# Side-chain substitutions in a minibinder for methionine–tRNA ligase

The target was methionine–tRNA ligase from the Patescibacteria group.

Target sequence: MDKKPTITIDDFAKLDIRVGKIIAAEKIPDTDKLIKFSVDLGEEAPRQILSGIAEHFPDPLTLVGKLVPVITNLAPRTIRGHESNGMIMYAVGLPGQGEGENFTTLEPGKEIAVGTLVR

Starting binder sequence: SPAEREIRRIRRRANRFLRRVKRTADRLIAENAGDEARVKLLKRLFKRANSYHKLLIAEIENKEPNLQGVRVLVGFFQEQADRVQAEAQ

Every structure here was computed, and every binding outcome was inferred from those models rather than measured.

## K47D

With K47D, the modelled interface deteriorated sharply relative to the starting design, the first baseline. Lys47, on the binder's second helix, had formed a salt bridge with target Glu44, and the variant could not be placed reliably on the target. Aspartate probably turned that attraction into repulsion.

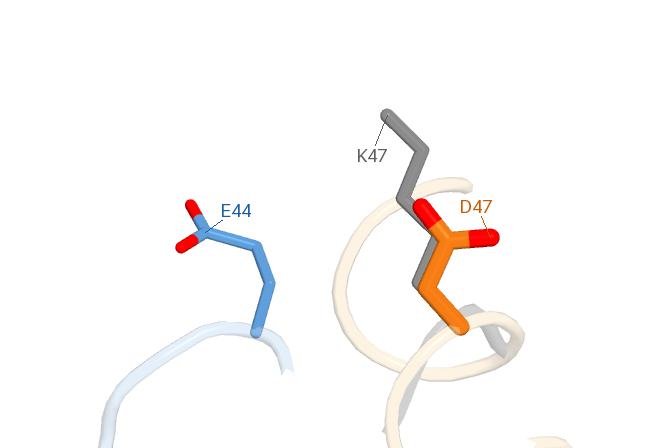
K47D beside target Glu44, with the old side chain in gray, the new one in orange and the target in blue. The close-ups each come from a single predicted structure, whose polar contacts are dashed; the text goes by what most predictions agree on, which may be fewer bonds.

## R48D/Q68L

Predicted affinity fell steeply with R48D/Q68L, and no dependable binding mode emerged. Binder Arg48, on helix 2, had paired with target Asp40, hydrogen-bonded to the Glu43 backbone and rested against Glu44. Binder Gln68, on helix 3, had leaned on target Leu61. A negative charge facing the acidic patch seemed the likelier problem, though neither substitution was tested alone.

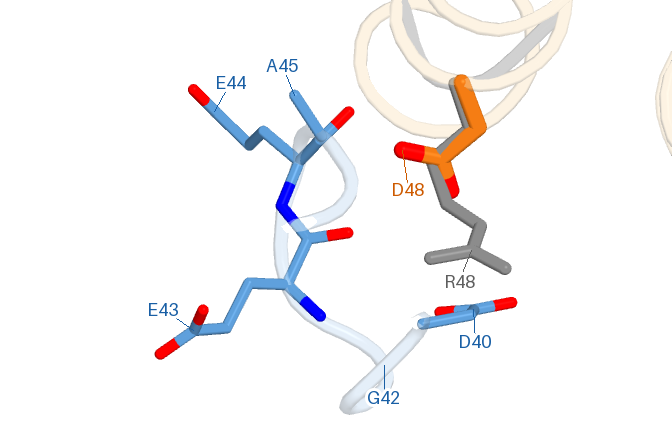
R48D, laid onto the earlier design's pose, near target Asp40, Glu43 and Glu44.

## L55F/L73A

The predicted effect of L55F/L73A was strongly negative. Binder Leu55, on helix 2, had fitted against target Ile23, Ser38 and Pro46, while Leu73 on helix 3 only grazed Ile23. The variant's position on the target was uncertain. Phenylalanine may have been too bulky, or alanine may have weakened the packing of the binder's own helices.

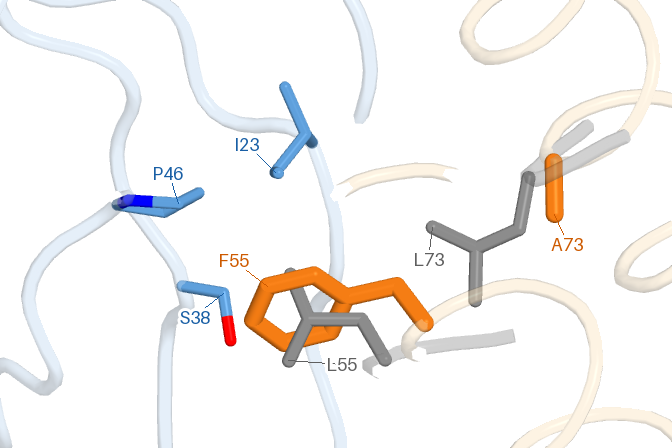
L55F/L73A with target Ile23, Ser38 and Pro46.

## R44F/Y52N

R44F/Y52N made the modelled interface deteriorate badly. On binder helix 2, Arg44 had hydrogen-bonded to the backbone of target Gly42, whereas phenylalanine merely lay against Glu43 and Glu44. Binder Tyr52 had covered target Ile23, Asp40 and Pro46 and hydrogen-bonded to Asp40, but the smaller asparagine hardly reached this surface.

Binder Phe76 also lost its hold on target Val64, and new contacts elsewhere did not compensate. Losing either the backbone bond or the ring at position 52 could have been responsible.

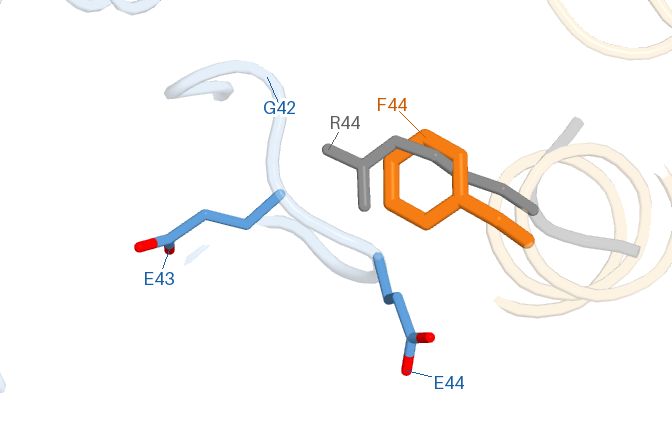
R44F against target Gly42, Glu43 and Glu44.

## G69Q

Predicted affinity rose with G69Q, which became the baseline. Gly69, on binder helix 3, had made only marginal contact with target Leu61. Glutamine packed against Leu61 and Ala24 and hydrogen-bonded to the backbone of Ala25, in a target strand. It apparently filled empty space while bringing its amide within reach of a backbone partner.

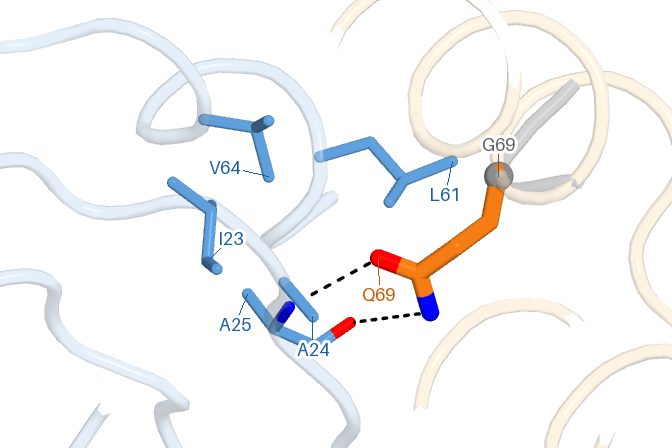
G69Q with target Ala24, Ala25 and Leu61.

## L55V/L73R

Against this new baseline, L55V/L73R had a negative predicted effect. The shorter valine kept target Ile23 but lost Ser38 and Pro46, while binder Arg73 settled against target Ala24. Elsewhere, binder Tyr52 stopped packing against target Pro46, as did binder Gln69 against Ala24. These losses may have outweighed the gains, which included a salt bridge from binder Glu79 to target Lys21.

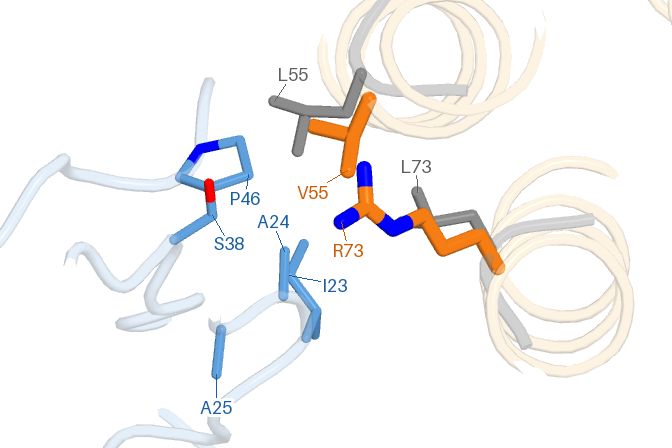
L55V/L73R near target Ile23, Ala24, Ser38 and Pro46.

## Q68R/Q69R

Under Q68R/Q69R, predicted affinity fell. Both binder arginines touched target Leu61 and formed salt bridges, Arg68 with target Asp59 and Arg69 with target Glu26. However, position 69 gave up its packing against Ala24 and its bond to the Ala25 backbone. Exposed charge pairs compete with water, so they may have been a poor exchange for glutamine's close fit.

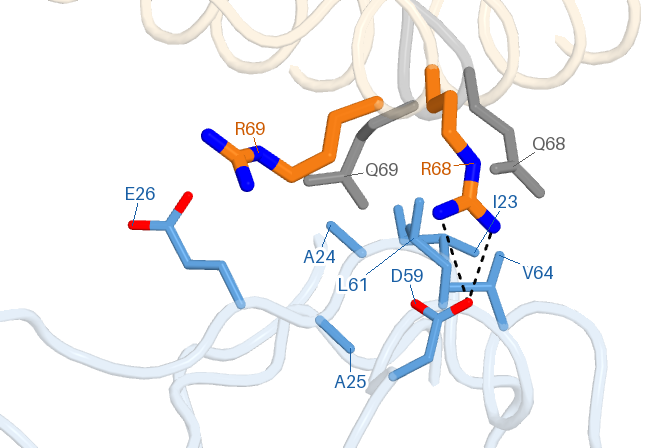
Q68R/Q69R with target Ala24, Ala25, Glu26, Asp59 and Leu61.

## R44K/Y52F

The modelled interface improved with R44K/Y52F, and both substitutions joined G69Q in the baseline. Binder Lys44 preserved the bond to the target Gly42 backbone. Binder Phe52 still covered target Ile23, Asp40 and Pro46, without tyrosine's hydrogen bond to Asp40, and binder Ser51 gained a bond to the target Glu44 backbone. The hydroxyl at position 52 therefore looked dispensable, although the improvement could not be assigned to either substitution.

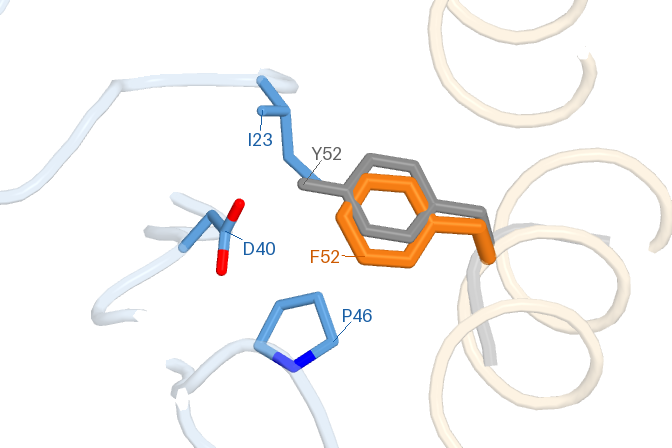
Y52F against target Ile23, Asp40 and Pro46.

## N62K/V72A

N62K/V72A had a positive predicted effect and was carried forward too. In a binder loop, Asn62 had scarcely reached target Glu26, whereas the longer, positive lysine formed a salt bridge with it. Position 72, on helix 3, made only glancing contacts before and after, and binder Leu55 lost its packing against target Ser38. The new charge pair was a plausible explanation, but alanine may also have contributed.

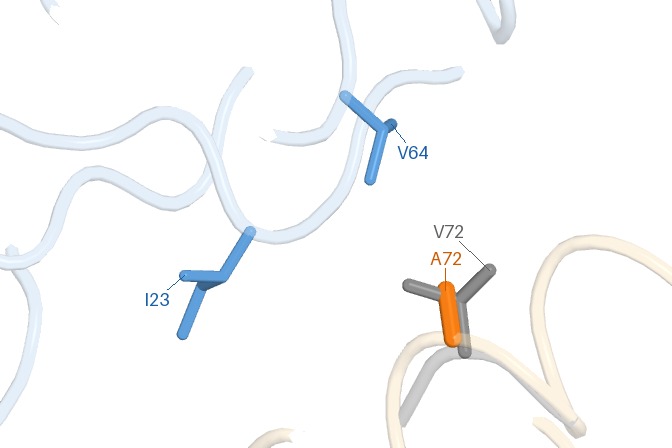
V72A near target Ile23 and Val64.

## K44N/K47Y

Predicted affinity dropped with K44N/K47Y. Binder Lys44 had engaged target Gly42 and Glu43, and binder Lys47 had paired with target Glu44. Their replacements only brushed Glu44, and binder Ser51 lost its backbone bond to that residue. Removing both positive charges probably loosened the grip on this acidic loop.

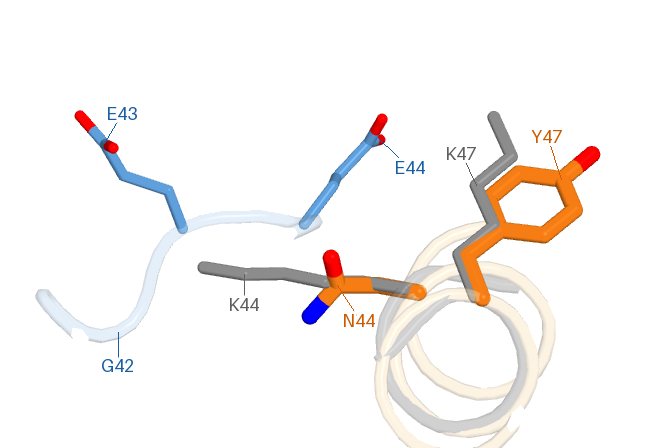
K44N/K47Y beside target Gly42, Glu43 and Glu44.

## T24V

T24V left the modelled interface essentially unchanged, and the baseline stood. Position 24 lay on binder helix 1, where neither threonine nor the similarly sized valine made lasting contact with the target.

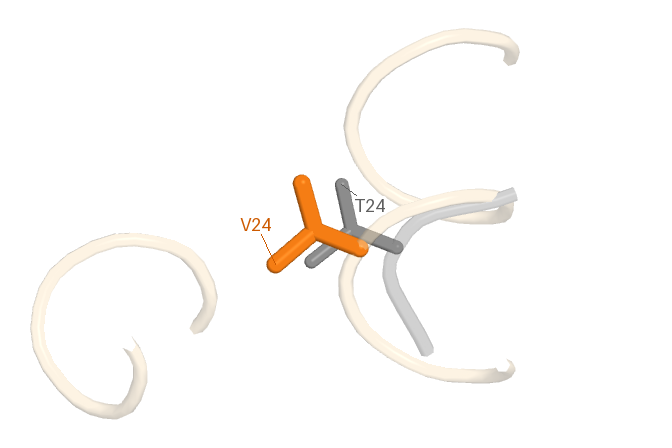
T24V, with no target residue close enough to be drawn.

## R48E/L55K

With R48E/L55K, predicted affinity plunged, and the models offered no trustworthy arrangement of the complex. Glutamate replaced the binder arginine that had paired with target Asp40 and lain along Gly42, Glu43 and Glu44. Lysine put a charge where binder Leu55 had met the nonpolar target residues Ile23 and Pro46. Either mismatch might have been enough.

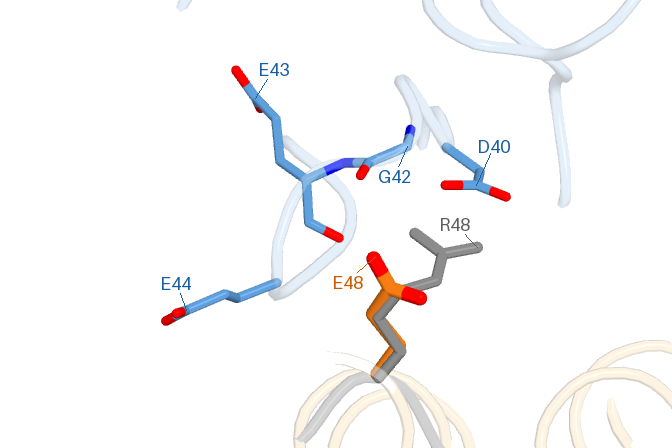
R48E, laid onto the earlier design's pose, with target Asp40, Gly42, Glu43 and Glu44.

## S51A

The predicted effect of S51A was roughly neutral, and it was not kept. Alanine, on binder helix 2, still sat against target Ala45 but could not make serine's hydrogen bond to the Glu44 backbone. That bond seemed to add little, perhaps because the hydroxyl had to shed water to form it.

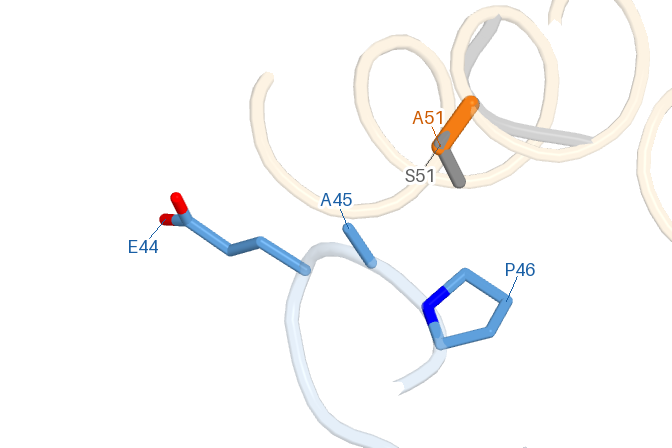
S51A with target Glu44, Ala45 and Pro46.

## K47Y/R48I

The modelled interface deteriorated severely with K47Y/R48I, leaving no clear binding orientation. The substitutions removed the binder's salt-bridge partners for target Glu44 and Asp40. Neither introduced a negative charge, which suggested that losing these long, basic side chains was costly even without added repulsion.

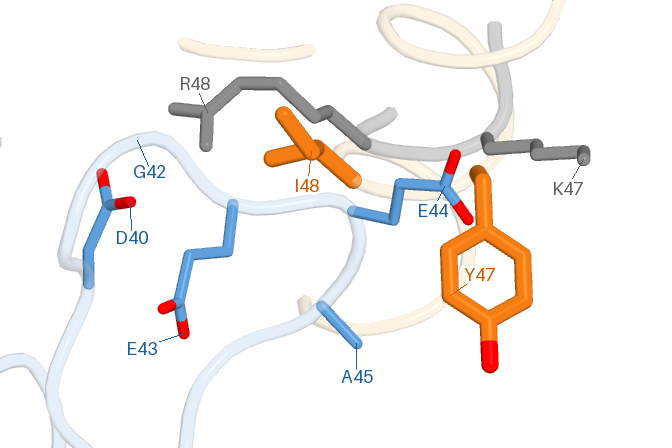
K47Y/R48I near target Asp40, Glu43 and Glu44.

## S51A/Q85F

Predicted affinity held about level with S51A/Q85F, so the baseline remained. Binder Ala51 again kept its contact with target Ala45 without the backbone bond. Position 85, on helix 3, had no persistent target contact as either residue, so the added ring apparently had nothing to engage.

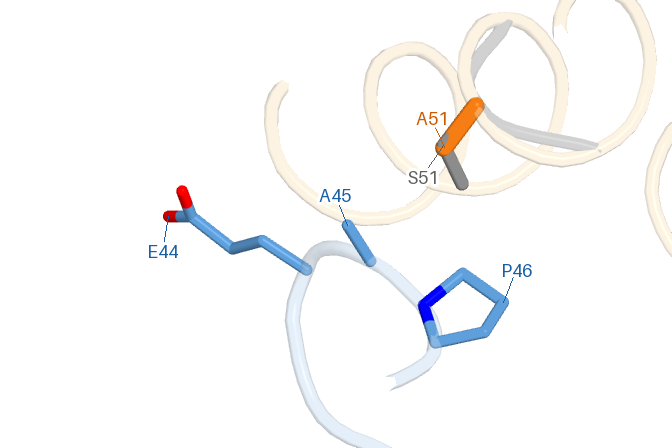
S51A in this pair, beside target Glu44, Ala45 and Pro46.

## L55V/Q68R

L55V/Q68R had little predicted effect and was not adopted. Binder Val55 only skimmed the target, giving up leucine's packing against Ile23 and Pro46. Meanwhile, binder Leu73 picked up Ile23, binder Arg68 paired with target Asp59, and binder Glu59 no longer sat close to the similarly charged target Glu26. Gains and losses may have cancelled. Both substitutions had appeared in earlier unfavorable pairs, hinting that their partners or the older baseline mattered there.

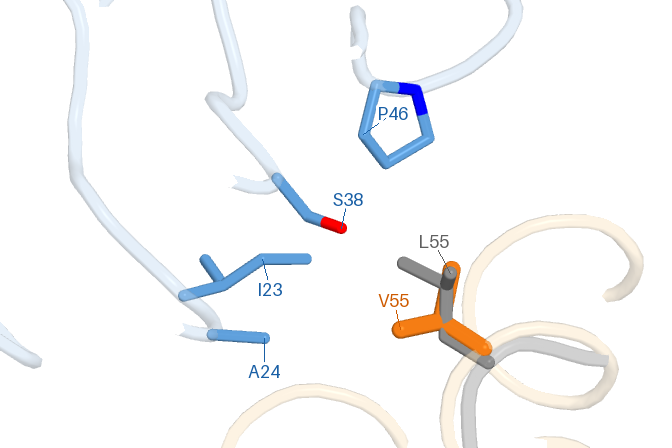
L55V with target Ile23, Ala24, Ser38 and Pro46.

## S51V

S51V lowered predicted affinity. Valine kept the contact with target Ala45 and lost the backbone bond, but alanine had done the same without penalty. The likelier cause was valine's branched bulk nudging helix 2, since binder Lys47 lost its packing against target Glu44 and binder Leu55 lost target Ile23.

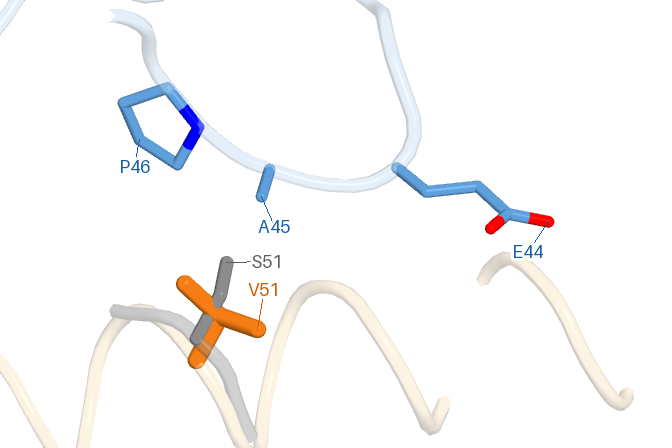
S51V beside target Glu44, Ala45 and Pro46.

## E59R/Q69H

For E59R/Q69H, the predicted effect was negative. On binder helix 2, Arg59 replaced a potential repulsion from target Glu26 with a salt bridge. Binder Gln69 had been bonding to the backbones of both target Ile23 and Ala25, and histidine kept only the Ile23 bond while adding contact with Val64. Binder Asn66 also took over from Gln68 against target Leu61. Losing the Ala25 bond may have outweighed the new charge pair, though the substitutions were not separated.

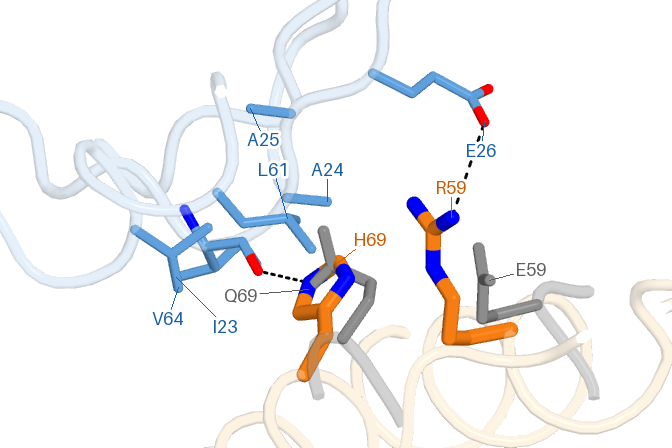
E59R/Q69H with target Ile23, Ala25, Glu26, Leu61 and Val64.

## What this target wants from a binder

The best design carried R44K/Y52F/N62K/G69Q/V72A. Its interface was modelled with confidence and was greatly improved over the start.

Final binder sequence: SPAEREIRRIRRRANRFLRRVKRTADRLIAENAGDEARVKLLKKLFKRANSFHKLLIAEIEKKEPNLQQVRALVGFFQEQADRVQAEAQ

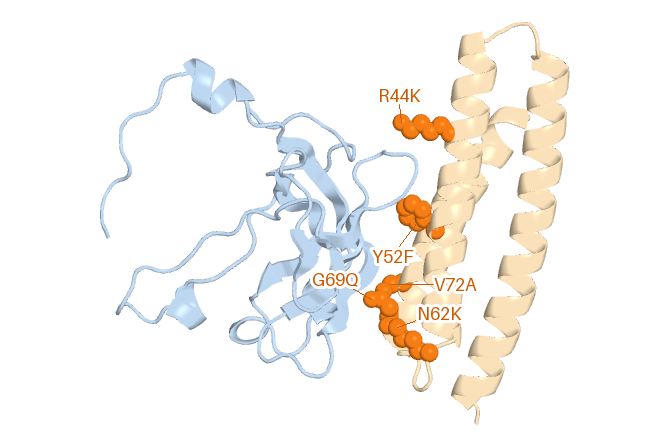
The whole final complex, with the target in pale blue, the binder in pale orange and the side chains that differ from the start as orange spheres.

The predictions favored long, positive side chains at binder positions 44, 47 and 48, facing the target's acidic stretch from Asp40 to Glu44. Beside them, they favored nonpolar cover, with binder Phe52 and Leu55 over target Ile23 and Pro46, and binder Phe76 against Ile23 and Val64. Position 51 suited a small residue, either serine or alanine.

Glutamine at binder position 69, bonding to the target's strand backbone, was the only substitution shown to raise predicted affinity on its own. Binder Gln68 against target Leu61 and binder Lys62 paired with target Glu26 completed the preferred interface.

The models disfavored designs that removed or reversed the positive charges facing the acidic loop, lost the ring at 52, put valine at 51, or placed an aromatic or charged residue at 55. Designs that gained salt bridges while giving up Gln69 also fell in predicted affinity, suggesting that its backbone bonds were worth more than extra charge pairs.